# A nanobody against a DUF1878 domain-containing protein

A helical surface that mixes leucines with charged side chains poses a problem for any binder: covering the hydrocarbon may also strip water from neighbouring charges. The site considered here, on a DUF1878 domain-containing protein from Bacillales, is such a surface.

Target sequence: MEEQELLDRLDFIEFRQRLLFENNSYARLLFDHEITREQSDRIYDLLDDFRNSIDNGEDVHHGSFEQRIYEIAPHTSGDYHFAESVAKINHERGSYEEVFEHLYGDAPKFQNYINNHNNN

Starting nanobody sequence: EVQLVESGGGLVQPGGSLTLSCAASGFTFSSSIMAWYRQAPGKKRELVAGIGGDGIANYMDSVKGRFTISRDNAKNSVYLQMNSLRAEDTAVYYCATLPYSGGKINPVWGQGTLVTVSS

The two are predicted to dock like this:
């Protein structure tokens, strides 16, 4: 086992304990999909990137968001439900709300969710 | 302030055993990754073993089966049991904690304790 591999394993174990302790919907998403701390940090960077694109008036598309998620966490490749959940669960908790809305706001499958969220 | 104080180093013959201890303070010990590193003369400091807050241990291949890392959260202490010692285990041994910041692990070291394995 290489030194960096051992360090990454130690950090992964500690990160998973933190996720179990936090025990919120987003922590469960990351835990269930075996997301590392480094991958989690990069997902936040991706959400920031999309926020900045939206703020600059650039068009954003769910396909490119999903592809960026697969690049960050290759073991999730093709699992568009994971990528959707990253955006949706952050929207549920009041984080990066405009990112979900611009990526998925017109998707028929989310209209019931959006209506219920807006009426709260 | 983070403080890590190693003890238990000394002179031992090949095949012998030695236990290193590290007393920790200045941080939340029970939730921190603890590790032992070593630095032989003229070599880079290298990871030996690590242990998470849950007590799960991981070892570099060079020491696996011979060394055992353990922790006692009630005493804020981490230990390294070294068995079947070899001349190549001669080094200064450092206790470390492994905080994560700035996208990486940033080890914080103690002063070290010298282990000499010599016939």

All structures and outcomes described here are computational predictions, and none comes from an assay. Residues are numbered sequentially along each chain, not by an antibody scheme. Each variant carries one binder mutation and is compared with the parent sequence, the best design up to that point.

## 1. S31→N

Binder S31, in CDR1, only grazes target E14. With asparagine here, the variant ranks lower. It has no reliably modelled pose, and the serine's marginal contact does not explain the loss.

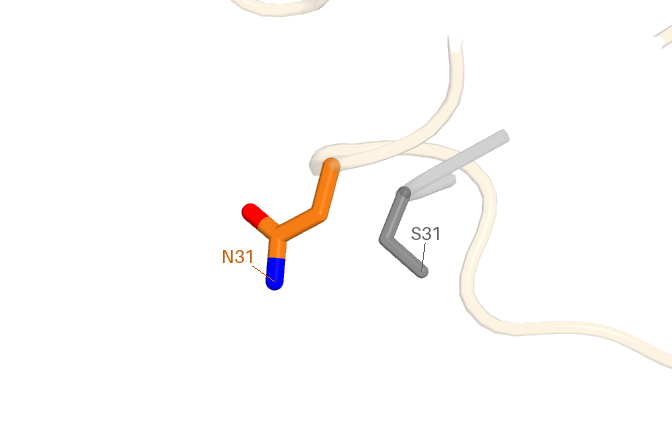
S31→N, with no target residue near enough to draw; close-ups show old side chains in gray, new ones in orange and target residues in blue. Only one of the repeated predictions is pictured each time, with dashes for its possible hydrogen bonds; the text goes by what most predictions agree on, which may be fewer bonds.

## 2. I56→T

In CDR2, binder I56 sits at the edge of target I13. Threonine leaves the ranking essentially unchanged and is not retained. It rests against I13, while binder N58 loses its hydrogen bond to target R9, and the two effects may offset each other.

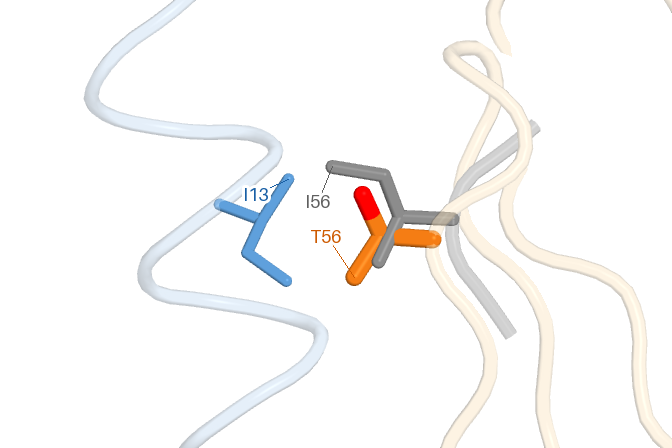
I56→T beside target I13.

## 3. G103→L

Binder G103, in CDR3, makes no persistent contact with the target. Leucine is predicted to destabilize the complex. No dependable pose emerges; the loop may need glycine's small size or backbone freedom.

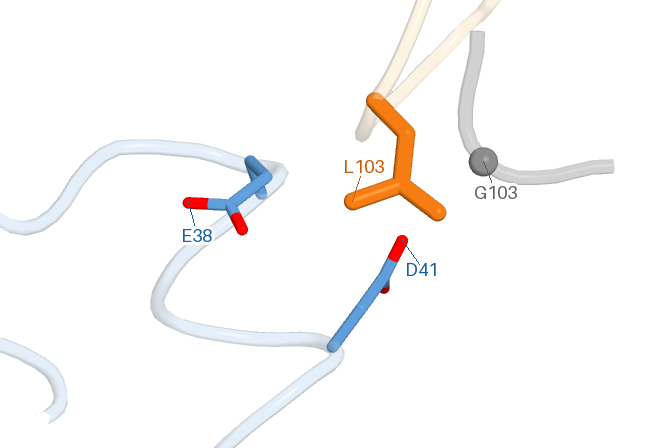
G103→L laid onto the parent pose, with target E38 and D41.

## 4. Y100→G

This mutation removes the CDR3 ring that lies against target D11 and R37. The variant ranks lower. Its placement is uncertain, but glycine presumably cannot replace the broad surface that tyrosine offers these side chains.

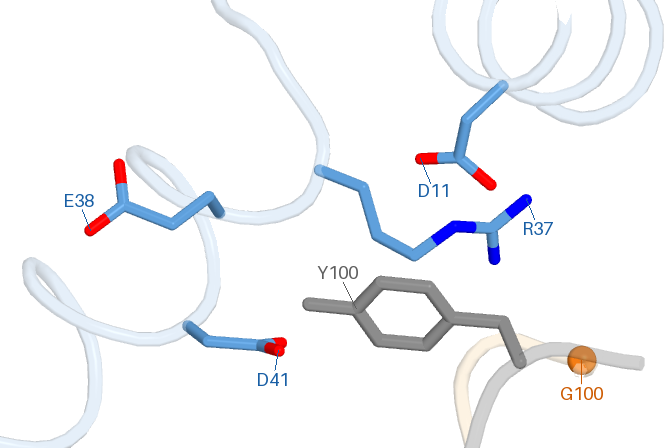
Y100→G laid onto the parent pose, with target D11, R37, E38 and D41.

## 5. I33→V

Binder I33, in CDR1, contacts target L10 and E14. Valine, one carbon smaller, ranks about level, and the parent sequence stands. Both contacts survive, suggesting that the extra carbon contributes little, although the hydrogen bond between binder N58 and target R9 disappears.

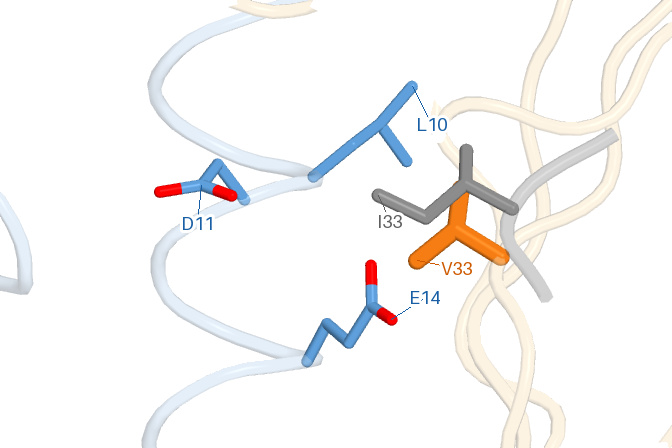
I33→V with target L10, D11 and E14.

## 6. I33→Y

Tyrosine now replaces the same isoleucine over target L10 and E14. The mutation is predicted to destabilize the complex. No convincing pose results, possibly because a rigid ring fits poorly where smaller aliphatic groups are accepted.

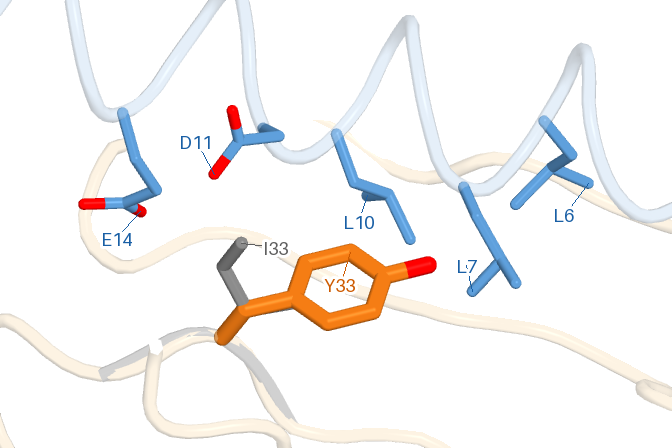
I33→Y laid onto the parent pose, with target L6, L7, L10, D11 and E14.

## 7. I105→L

Binder I105, in CDR3, rests on target L7. With its isomer leucine, the variant ranks higher and becomes the parent sequence. L105 keeps that contact and also reaches target D11. Moving the branch one carbon outward probably lets the same hydrocarbon volume follow the helix more closely.

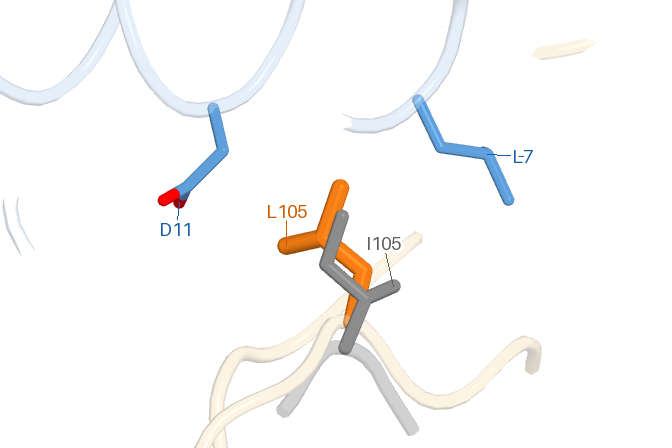
I105→L with target L7 and D11.

## 8. L105→Y

The newly adopted leucine, which spans target L7 and D11, is exchanged for tyrosine. This variant ranks far lower and cannot be placed reliably on the target. The position seems to suit a compact aliphatic group much better than a long ring with a polar tip.

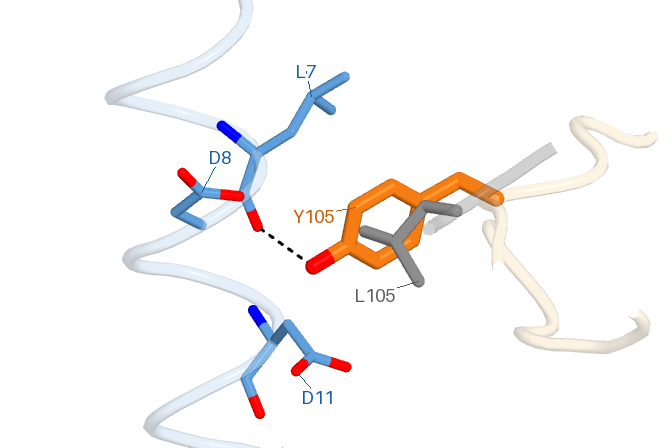
L105→Y with target L7, D8 and D11.

## 9. I33→Y with L105

Binder I33 still meets target L10 and E14 in the parent sequence that carries L105. In this background, tyrosine is predicted to destabilize the complex severely. The pose is again unresolved, consistent with a poor fit at position 33 that the CDR3 mutation does not relieve.

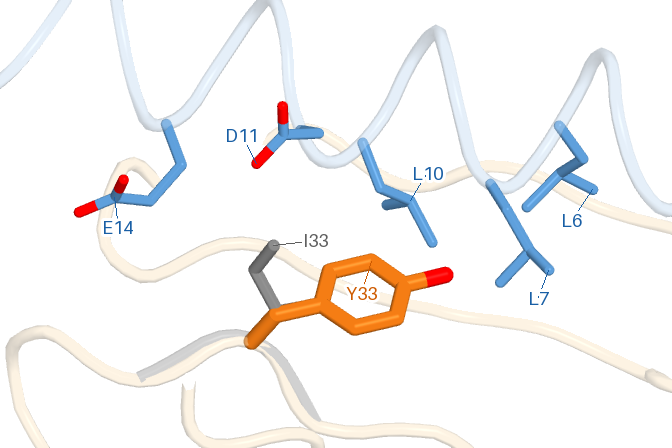
I33→Y laid onto the pose of the L105 parent, with target L6, L7, L10, D11 and E14.

## 10. Y59→L

Binder Y59, in CDR2, only brushes target L6. Leucine makes no appreciable difference to the ranking and is not carried forward. It remains just as peripheral, which may explain the tolerance. Nearby, binder D54 shifts its packing from target Q17 to target I13.

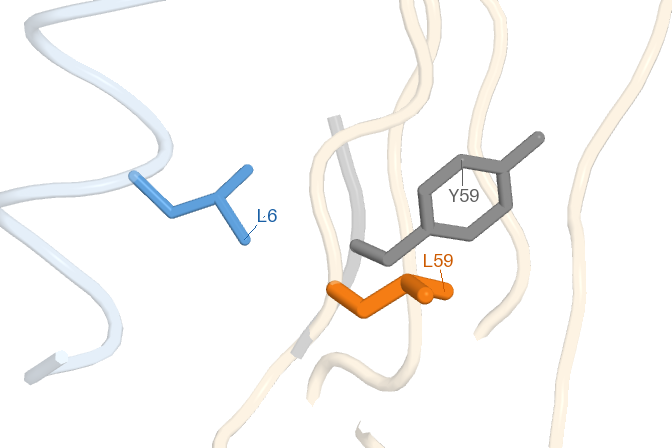
Y59→L beside target L6.

## 11. L98→Y

In CDR3, binder L98 makes glancing contact with target L7 and L10. Tyrosine ranks far below the parent sequence and yields no trustworthy pose. Despite its light contact, the leucine may occupy a space too confined for an aromatic ring.

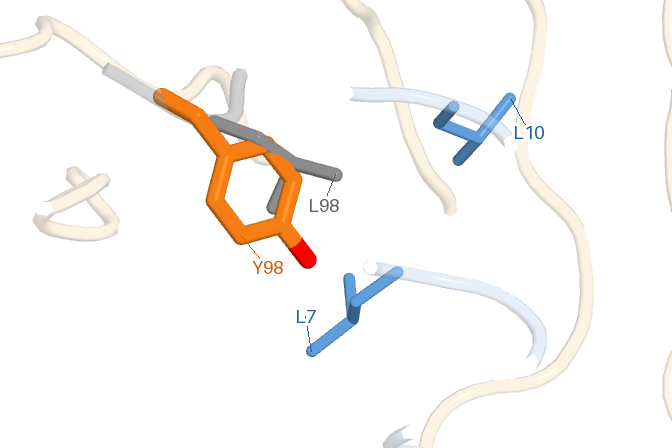
L98→Y with target L7 and L10.

## 12. N58→L

Binder N58, in CDR2, touches target L6 and hydrogen-bonds to target R9. Leucine is predicted to stabilize the complex and joins L105 in the parent sequence. It gives up the hydrogen bond but nestles against target L6, R9 and L10. The two leucines and the hydrocarbon stem of the arginine probably form a patch better served by a nonpolar partner than by an amide.

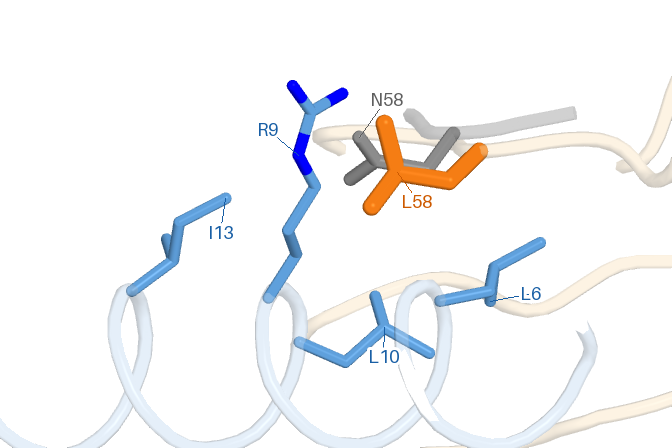
N58→L with target L6, R9, L10 and I13.

## 13. I33→M

Methionine takes the place of binder I33, against target L10 and E14. The variant ranks higher, and M33 is carried forward. Its partners are the same, so the contacts alone do not explain the gain. A flexible, unbranched chain may settle against them in a way that isoleucine, valine and tyrosine cannot.

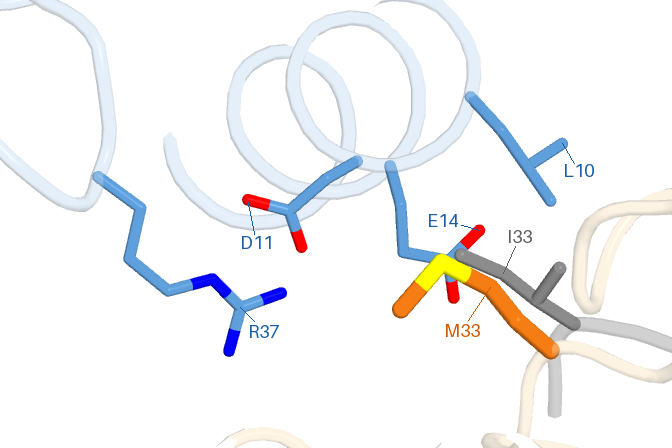
I33→M with target L10, D11, E14 and R37.

## 14. G53→I

Binder G53, in CDR2, forms a backbone hydrogen bond to target E14. The isoleucine variant ranks on a par with the parent sequence and is set aside. Side-chain packing against E14 replaces the hydrogen bond, and binder L98 settles onto target L7, apparently an even trade.

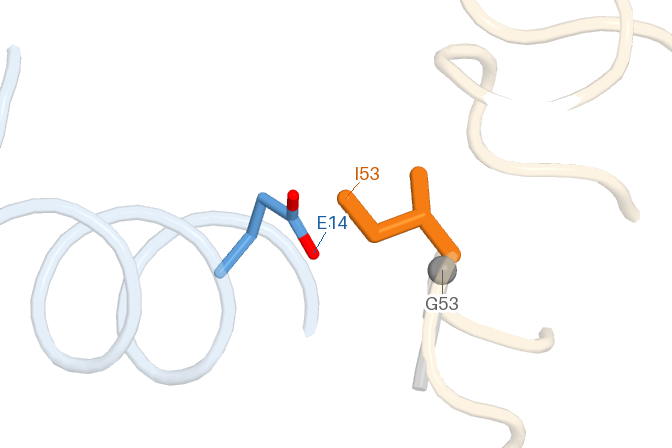
G53→I beside target E14.

## 15. D54→L

Binder D54, in CDR2, touches and hydrogen-bonds to target Q17, but lies near the like charge of target E14. Leucine is predicted to leave stability much as it was, so D54 stays. The new side chain still contacts Q17, and relief of charge repulsion may balance the lost hydrogen bond.

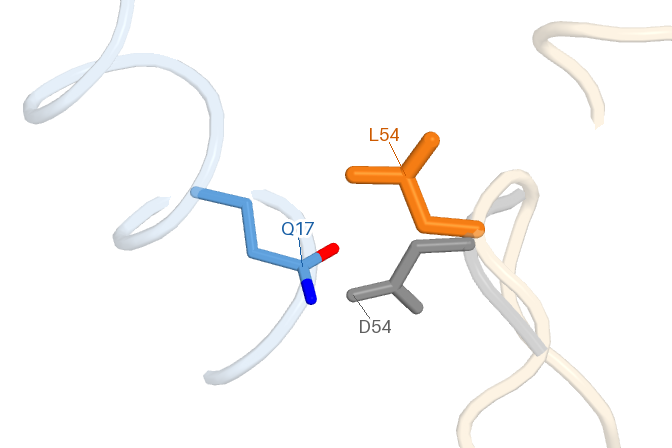
D54→L beside target Q17.

## 16. L58→V

Binder L58, which covers target L6, R9 and L10, is shortened to valine. The result ranks lower. Valine meets the same residues, but binder M60 loses contact with target E2. Nonpolar character alone seems insufficient here, and leucine's longer reach probably gives a better fit.

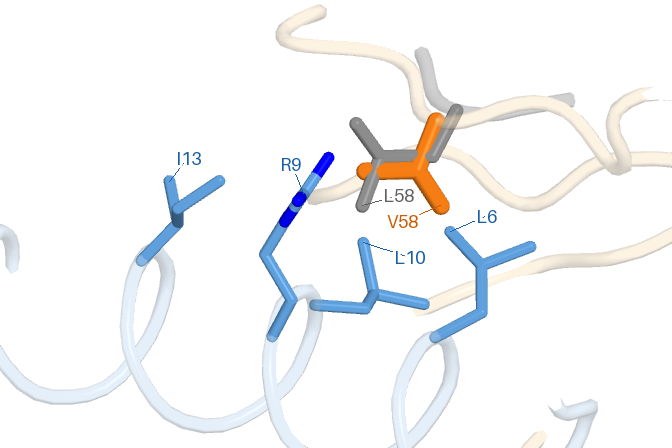
L58→V with target L6, R9, L10 and I13.

## 17. L98→F

Phenylalanine replaces binder L98 at the fringe of target L7 and L10. The mutation is predicted to destabilize the complex greatly. The ring presses against target L7, and the surrounding interface rearranges. Binder M33 exchanges target E14 for L7, while binder L47 loses both its backbone hydrogen bond to target E3 and its contact with L7. Binder Y37, in the framework, now touches and hydrogen-bonds to E3. Since tyrosine also ranks far lower here, the likely cause is aromatic bulk shifting the binder on the helix, rather than the hydroxyl group.

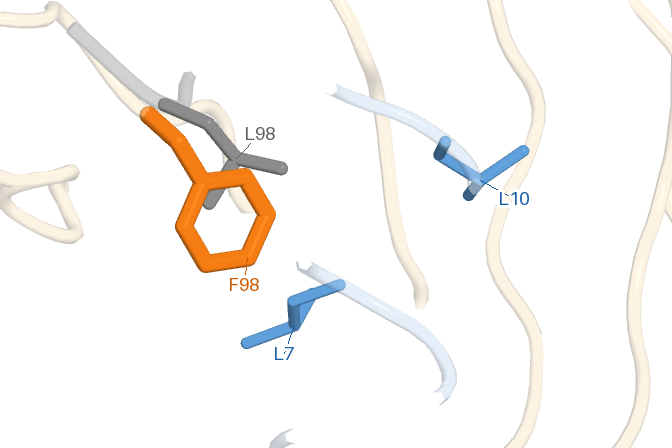
L98→F with target L7 and L10.

## What the target asks of a binder

The best design is variant 13, which combines I33→M, N58→L and I105→L. It ranks far higher than the starting sequence, and its interface is modelled with confidence.

Final sequence: EVQLVESGGGLVQPGGSLTLSCAASGFTFSSSMMAWYRQAPGKKRELVAGIGGDGIALYMDSVKGRFTISRDNAKNSVYLQMNSLRAEDTAVYYCATLPYSGGKLNPVWGQGTLVTVSS

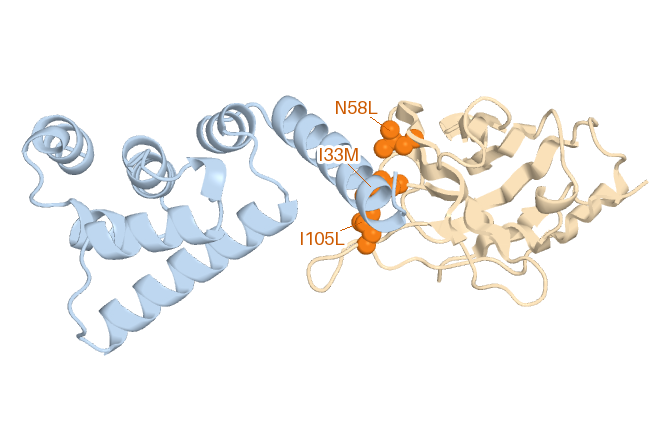
The final complex, with the target in pale blue, the binder in pale orange and the side chains that differ from the start as orange spheres.

The predictions favor aliphatic side chains of the appropriate shape along the target's L6, L7 and L10. Binder position 58 prefers leucine to asparagine or valine, position 105 prefers leucine to isoleucine, and position 33 does best with methionine. The framework shares this surface: binder L47 contacts target E3, L6 and L7, and binder M60 contacts target E2, E3 and L6, although neither is tested by mutation.

Hydrogen bonds border the nonpolar centre in the final model. The backbones of binder S31, L47 and G53 engage target R18, E3 and E14, respectively. Binder D54 bonds to target Q17, and binder D61 to the backbone of target M1. Binder Y100 lies against target R37 and bonds to target D41, and the predictions favor keeping it, along with binder S31 and G103. Binder positions 53, 54, 56 and 59 each tolerate the one replacement examined, without benefit.

Above all, the predictions favor avoiding aromatic bulk beside the target's leucines, whether tyrosine at binder positions 33, 98 and 105 or phenylalanine at 98. A lightly contacting side chain such as binder L98 does not necessarily mark room for a larger one.